# A helical minibinder against a DRTGG domain, swap by swap

The starting design was a 73-residue minibinder that laid two helices against a largely helical surface of its target, a DRTGG domain from Eubacteriales. All structures and effects on binding described here came from computational prediction, not laboratory measurement.

Target sequence: MTVGQLIRKGLFGVLNSGNEDSVISNVFSCDLLSLAMTKDLNGCAWFTVIGNVNTIAVAAHTGASCVVLCEKVKPDADALLKAQEHNIALFVSDKPVFDSAAELYAITDV

Starting design: MSEEEKRRLLEEAERQTRRDFRKMDRLLELKERKRRGGGSEEDDREIERLTRELIEGFAIEPVLFALVRAANQ

Predicted complex (target, then binder):
Amino acid sequence: MTVGQLIRKGLFGVLNSGNEDSVISNVFSCDLLSLAMTKDLNGCAWFTVIGNVNTIAVAAHTGASCVVLCEKVKPDADALLKAQEHNIALFVSDKPVFDSAAELYAITDV
Amino acid sequence: MSEEEKRRLLEEAERQTRRDFRKMDRLLELKERKRRGGGSEEDDREIERLTRELIEGFAIEPVLFALVRAANQ
Repeated sequence: MTVGQLIRKGLFGVLNSGNEDSVISNVFSCDLLSLAMTKDLNGCAWFTVIGNVNTIAVAAHTGASCVVLCEKVKPDADALLKAQEHNIALFVSDKPVFDSAAELYAITDV
Repeated sequence: MSEEEKRRLLEEAERQTRRDFRKMDRLLELKERKRRGGGSEEDDREIERLTRELIEGFAIEPVLFALVRAANQ
């Protein structure tokens, strides 16, 4: 599944489209930026409640395909600008992290 | 803990976050230069150093905010 396909499914609200050709092949859930910094997130949709600019910067660093901000978290203004600058897809979900990740996982057939 | 002490804890947590933000900006700048073919061996060492410092700084941030929460009991 691609970021563009996820946008069209309407599962999550869209704050930034990012690179719509980016592939989503797995889900990742983590609210610890220190741990996320150690990961290779290429092909991952990253589910978190941490909506600051450093989340987006870490996503760019690790190669994440998108970030999904769960629990109605709104990103900082700087986080949205950073997502636009680095072409990082940014979504929002009203649901908890696990429920949001499970919904995406169920439709990716992984 | 006094209100002034609570304020100082919060200010320290916010300063740590801003330091980590500046380090992330520098790290991404160096990686972009490397991607464009302009990087050097010095840049590679700085990328490694910043990555280690950021792992540590991001580990410290939630502890500082937890101390602020505990102080507001």

On binder helix 1, Phe21 rested on target Val53, Met24 lay against target Met37, Ala57 and Val58, and Asp25 formed a salt bridge with target Lys82. The binder's Leu27, Leu28 and Lys31 gathered around target His61. On helix 2, Leu54 met target Met37, Ile55 met target Thr38, and Phe58 nestled among target Leu33, Ser34, Met37, Asn54 and Val58.

Each mutant was made from the best design so far, and its swaps were dropped unless they improved the prediction.

## The central patch and its rim

Following M24L+D25E, the complex was predicted to be far less stable, and the binder could not be placed reliably. Leucine branches where Met24 had fitted flexibly against the target, while glutamate lengthens the side chain that had paired with target Lys82. Either conservative swap could have spoiled the fit.

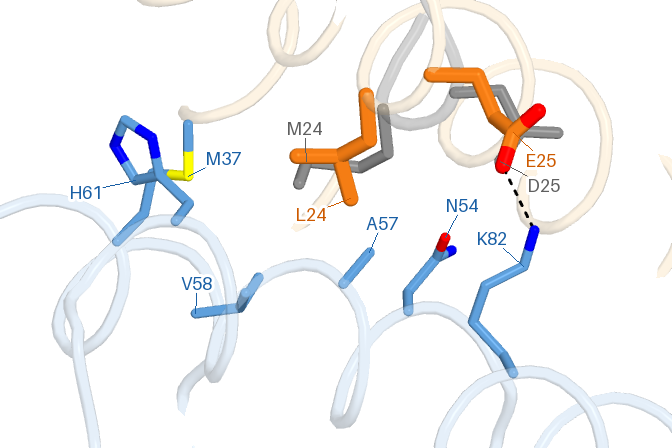
M24L+D25E is shown near target Met37, Ala57, Val58 and Lys82, with old side chains gray, new ones orange and target residues blue. Throughout, dashed lines are the polar contacts of just the one model drawn; a bond that most other predictions lack is treated as absent in the text.

Relative to the starting design, K31Q+A59L seemed to disfavor complex formation in the model, which left the binding position uncertain. Binder Lys31 had leaned on target His61 and hydrogen bonded to it, backbone included, whereas Ala59 had only grazed target Ser34. The effects of the two swaps could not be separated.

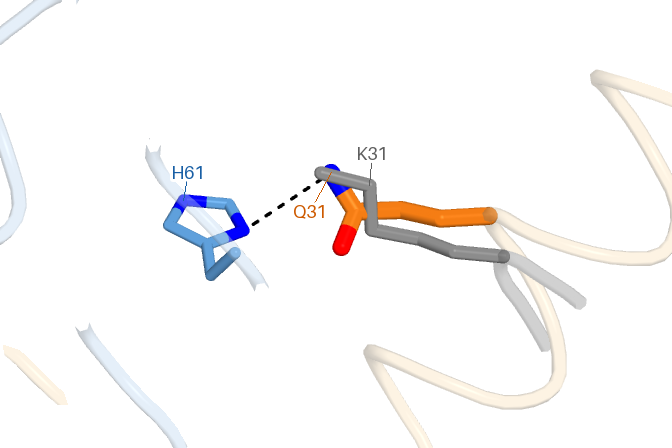
K31Q is shown beside target His61.

Swapping in M24R+F58L gave a far weaker predicted binder with no dependable placement. Both original residues had covered target Met37 and Val58. Arginine brings charge to that nonpolar patch and leucine fills less space than phenylalanine, so either may have contributed.

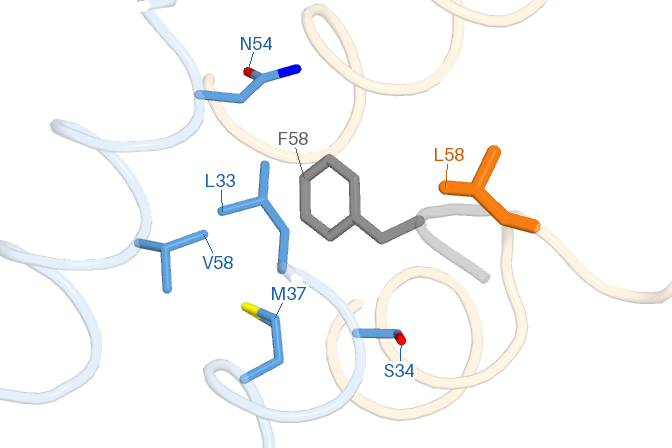
F58L, laid onto the earlier design's pose, is shown among target Leu33, Ser34, Met37, Asn54 and Val58.

With I55V+A59G, the target was expected to be held far more weakly, and no clear arrangement emerged. Valine shortens the side chain that had reached target Thr38, and glycine, near target Ser34, tends to loosen a helix. Lost packing and added flexibility were both plausible causes.

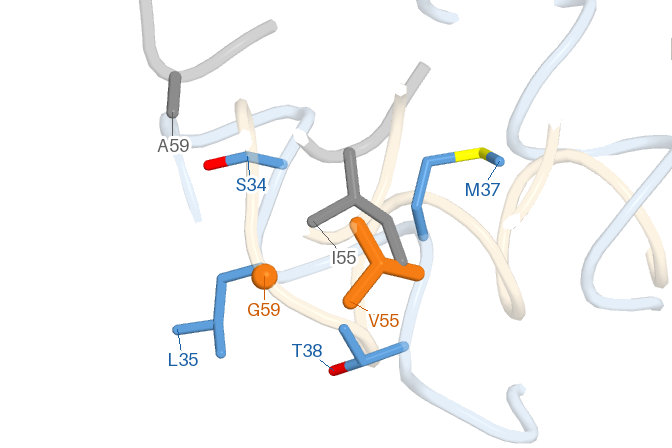
I55V+A59G, laid onto the earlier design's pose, is shown near target Ser34, Met37 and Thr38.

Following A59K, the modelled complex was more stable, and this mutant became the best design so far. Lysine merely brushed target Ser34, as alanine had, so the contacts did not explain the gain.

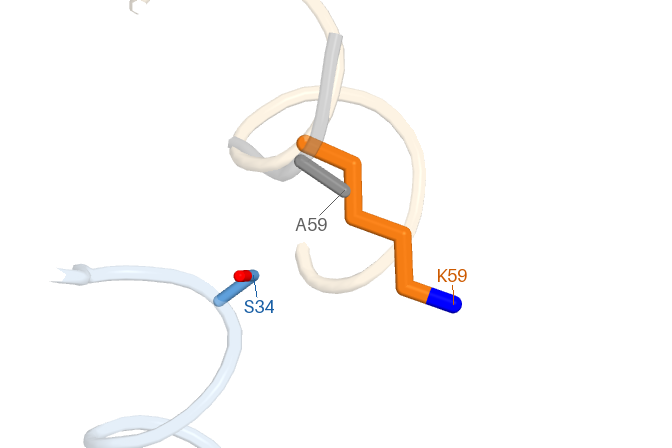
A59K is shown beside target Ser34.

## Around the target's histidines

Against the design now carrying Lys59, L28P seemed to strongly disfavor complex formation, and the prediction settled on no position. Binder Leu28 had lain across target Ala57, Ala60, His61 and His86. Proline offers less reach and lacks the backbone hydrogen that a helix uses for bonding, so it probably disturbed both packing and helix 1.

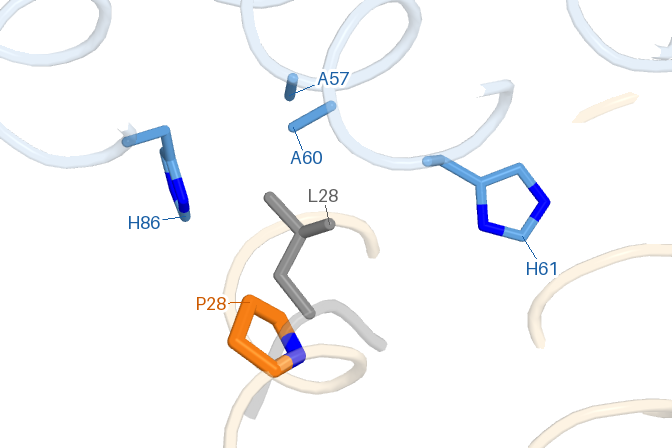
L28P is shown with target Ala57, Ala60, His61 and His86.

Swapping in K31F left a far weaker predicted binder whose placement was unclear. A phenyl ring cannot reproduce lysine's hydrogen bonds to target His61, but it also adds rigid bulk, and crowding at this edge may have been the real problem.

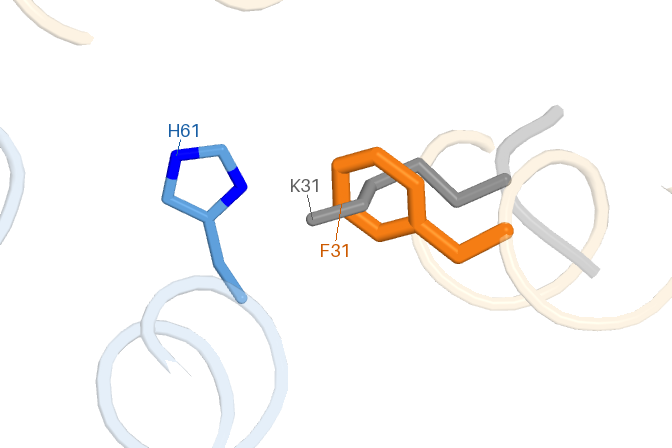
K31F is shown beside target His61.

With L28K+F58Q, the computed hold on the target was far weaker, without a reliable bound structure. A charged residue replaced the leucine on target Ala57 and Ala60, and a polar amide replaced the ring on target Leu33 and Met37. Both groups are costly to remove from water, which likely made them poor partners for these surfaces.

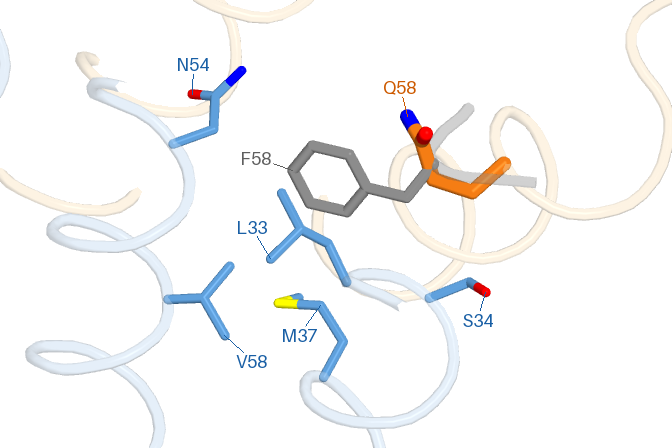
F58Q, laid onto the earlier design's pose, is shown among target Leu33, Ser34, Met37, Asn54 and Val58.

## Toward the target's loops

Following K59G+E61L, the complex was predicted to be far less stable, and its geometry was unresolved. Binder Lys59 and Glu61 had only skimmed target Ser34 and Asn54, respectively, so lost contacts explained little. Glycine may again have loosened helix 2, though leucine could not be cleared of blame.

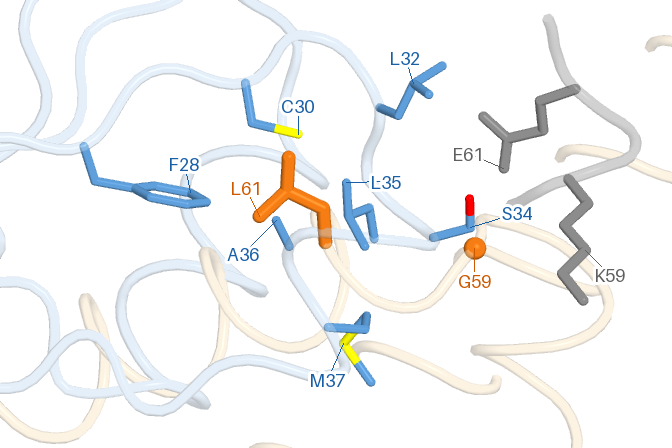
K59G+E61L, laid onto the earlier design's pose, is shown near target Leu32, Ser34, Leu35 and Met37.

Relative to the best design so far, E42A+E61F seemed to leave predicted complex formation about unchanged, and it was not kept. Binder position 42 made no lasting contact before or after. Phe61 reached target Leu33, Ile50 and Asn52, while binder Thr17 and Phe21 gained backbone hydrogen bonds with target Asn54, and binder Pro62 met target Leu32. A broader interface did not automatically make a better design.

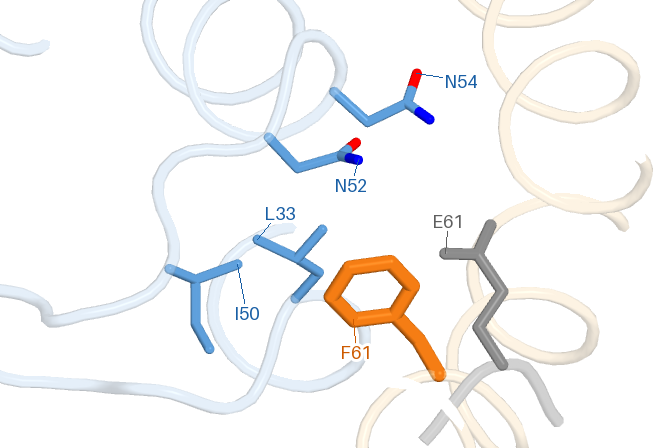
E61F is shown with target Leu33, Ile50, Asn52 and Asn54.

Swapping in A13Y+E61F produced a far stronger predicted binder, and both swaps were carried forward. Where Ala13 had made no consistent contact, Tyr13 hydrogen bonded to target Asn52 and Asp76, and Phe61 settled on target Leu33 and Asn52. Binder Thr17 gained packing and a hydrogen bond with target Asn52, plus a backbone hydrogen bond with target Asn54, although binder Leu28 lost touch with target His86. Comparison with the previous mutant suggested that tyrosine's reach into the loops mattered, but it was never tried without Phe61.

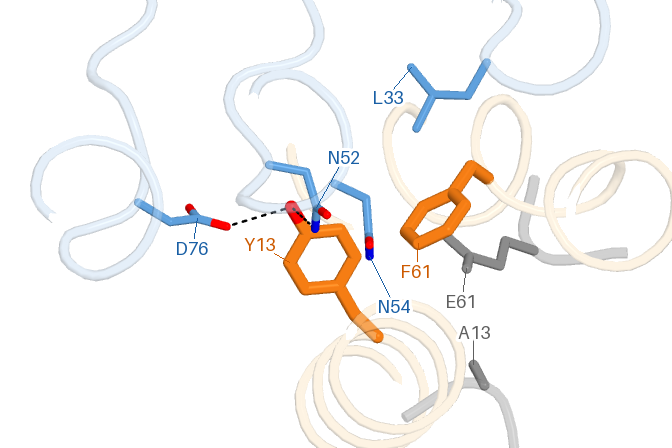
A13Y+E61F is shown with target Leu33, Asn52, Asn54 and Asp76.

## Along the target's Leu33 to Thr38 helix

With K31S+F58H added to this new design, the target was expected to be held far more weakly, in no well-defined position. Serine shortens the side chain that had bonded to target His61, and histidine puts a smaller, more polar ring against target Leu33, Met37 and Val58. Earlier mutants cast suspicion on losing binder Phe58, without isolating it.

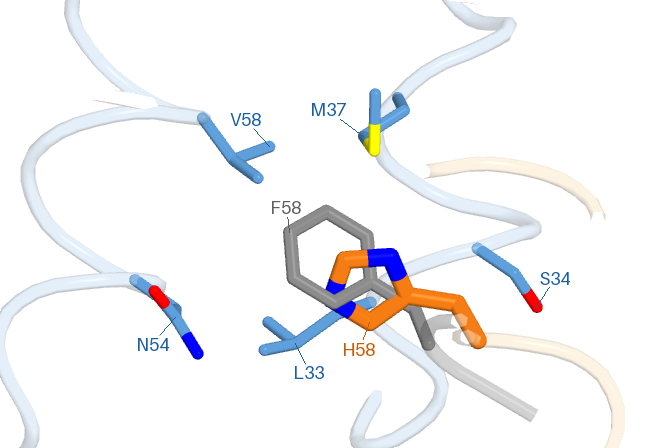
F58H is shown among target Leu33, Ser34, Met37, Asn54 and Val58.

Following L54F, the modelled complex was far less stable and lacked a trustworthy arrangement. Leucine had fitted against target Met37. Phenylalanine is also hydrophobic, so its larger, flatter shape was the likely difficulty.

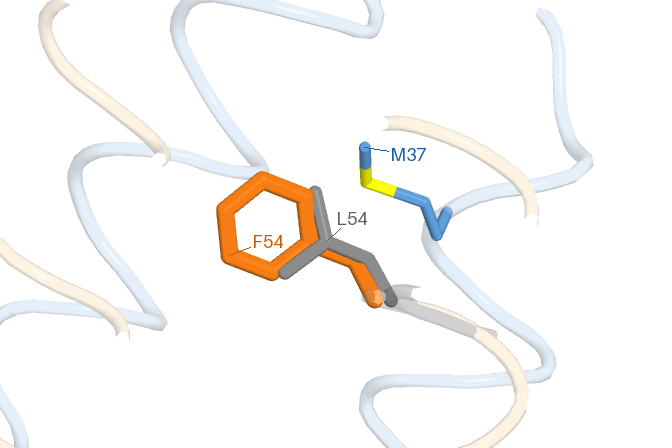
L54F is shown beside target Met37.

Compared with the best design so far, T51I+P62D seemed to strongly favor complex formation in the model, and both swaps were kept. Ile51 pressed against target Met37 and His61, which threonine had scarcely reached. Asp62 preserved proline's contact with target Leu32 and added hydrogen bonds to the backbone of target Leu33 and Ser34 and to that serine's side chain.

Aspartate suits the start of a target helix, where backbone amides lack partners, and removing proline may also have relaxed binder helix 2. Neither swap could be credited alone. Elsewhere, binder Arg69 gained packing on target Val49, while Tyr13 lost its bond to target Asp76, and Thr17 and Met24 lost packing on target Asn52 and His61, respectively.

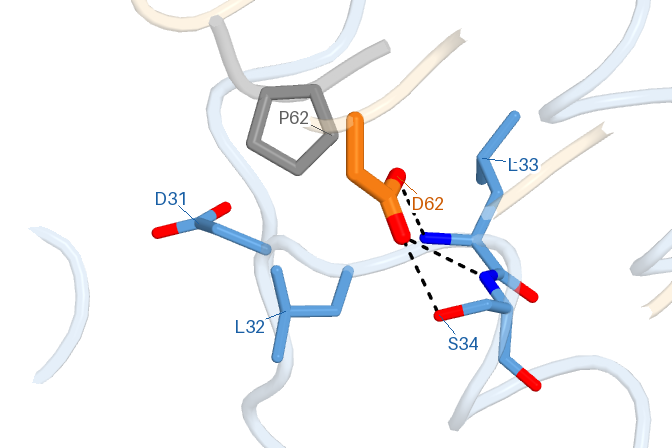
P62D is shown with target Asp31, Leu32, Leu33 and Ser34.

## Across the hydrophobic face and its edges

Swapping M24R+F65L into that design gave a far weaker predicted binder that could not be positioned with confidence. Arginine again put charge where methionine had covered target Met37, Ala57 and Val58. Leucine replaced a ring that had rested on target Val49 and Ile50, so either nonpolar patch may have suffered.

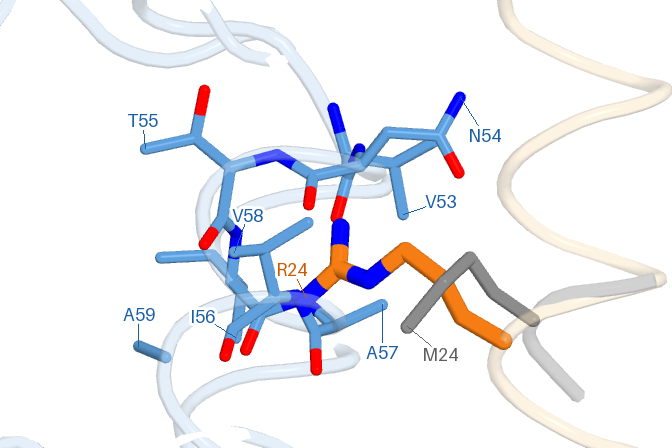
M24R, laid onto the earlier design's pose, is shown near target Val53, Asn54, Ala57 and Val58.

With F21H+R69A, the target was expected to be held about as tightly, and the pair was dropped. His21 retained phenylalanine's packing on target Val53 and Lys82 and its backbone hydrogen bond with target Asn54, and added a hydrogen bond to that lysine. Ala69 gave up arginine's contact with target Val49 and salt bridge with target Glu71. Both effects may have been small, or they may have cancelled.

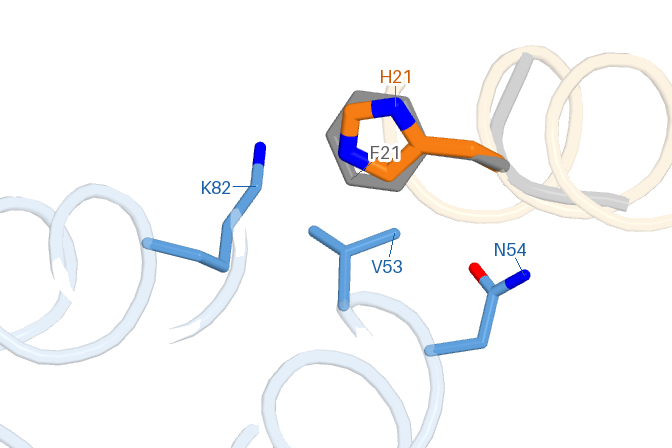
F21H is shown with target Val53, Asn54 and Lys82.

Following I51L+F58K, the computed complex was far less stable, and the binder shifted. Neither new residue kept a steady contact, whereas both old ones had lain against target Met37 and its neighbors. Binder Met24, Leu27 and Leu28 also came away from target Val58, His61 and Ala57, respectively. Charge in place of the central ring plausibly drove the shift, though the altered branching at position 51 may have contributed.

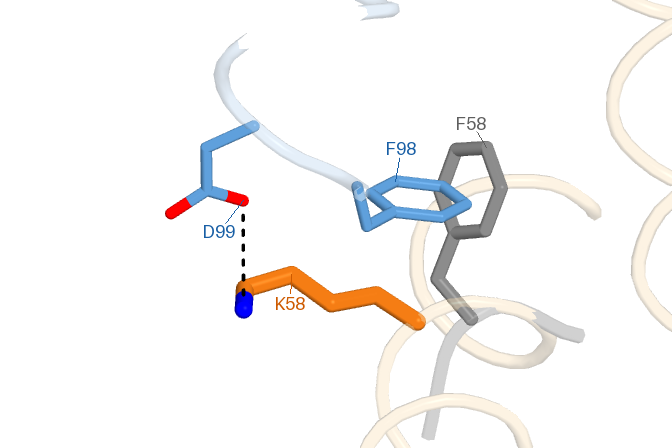
F58K is shown with target Phe98 and Asp99, with the old binder laid onto the new pose.

Relative to the best design so far, K59L seemed to leave modelled complex formation essentially unaffected, so lysine stayed. Leucine sat more fully against target Ser34 without evident benefit, suggesting that this position did not require a positive charge.

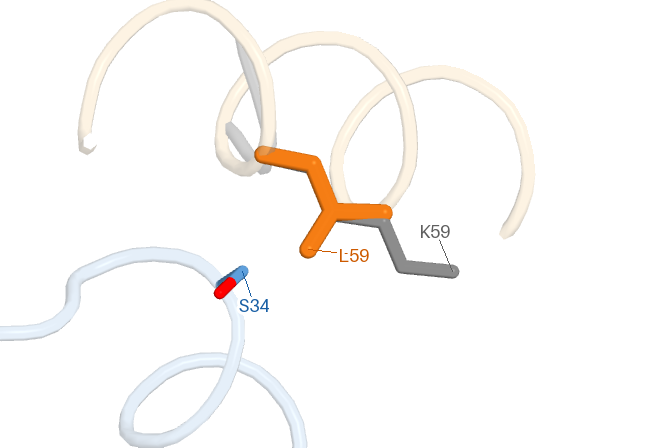
K59L is shown beside target Ser34.

Swapping in K31S left a roughly equally good predicted binder, and it was not adopted. Serine lost the packing and hydrogen bonds with target His61, so these appeared dispensable in this design. That pointed toward F58H in the earlier K31S+F58H mutant, and toward bulk in K31F, although both were made in different backgrounds.

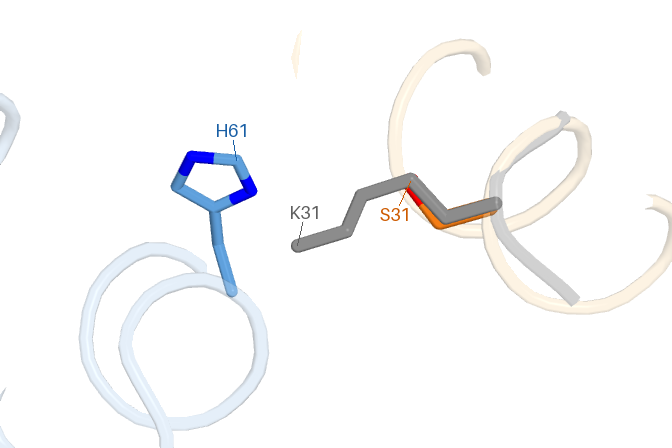
K31S is shown beside target His61.

## The whole interface

The best design overall carried A13Y+T51I+A59K+E61F+P62D. It was predicted to bind far better than the start, with a confidently modelled interface.

Final design: MSEEEKRRLLEEYERQTRRDFRKMDRLLELKERKRRGGGSEEDDREIERLIRELIEGFKIFDVLFALVRAANQ

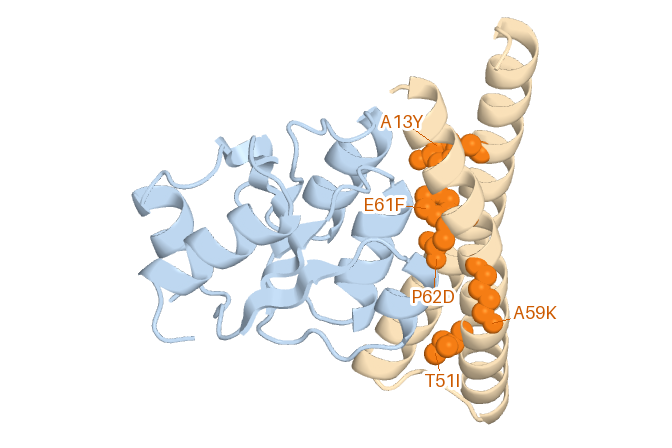
The final complex is shown with the target pale blue, the binder pale orange and the side chains that differ from the start as orange spheres.

The predictions favor a closely fitted hydrophobic center, with binder Met24, Leu28, Ile51, Leu54, Ile55 and Phe58 covering the surface around target Met37, Ala57, Val58 and His61. The rings of binder Phe61 and Phe65 extend that cover toward target Ile50. Around it, they favor polar groups that reach specific partners: binder Tyr13 and Thr17 at target Asn52, and binder Asp62 at target Leu33 and Ser34. The salt bridge from binder Asp25 to target Lys82 also remained. Much of this evidence came from paired swaps, so it supports the combination more firmly than any one residue.

The predictions allow more freedom at the binder's edges, including lysine or serine at 31, lysine or leucine at 59, and His21 together with Ala69. They argue against charged or polar replacements at 24, 28 and 58, a smaller side chain at 58, phenylalanine at 31 or 54, and helix breakers such as proline at 28 or glycine at 59.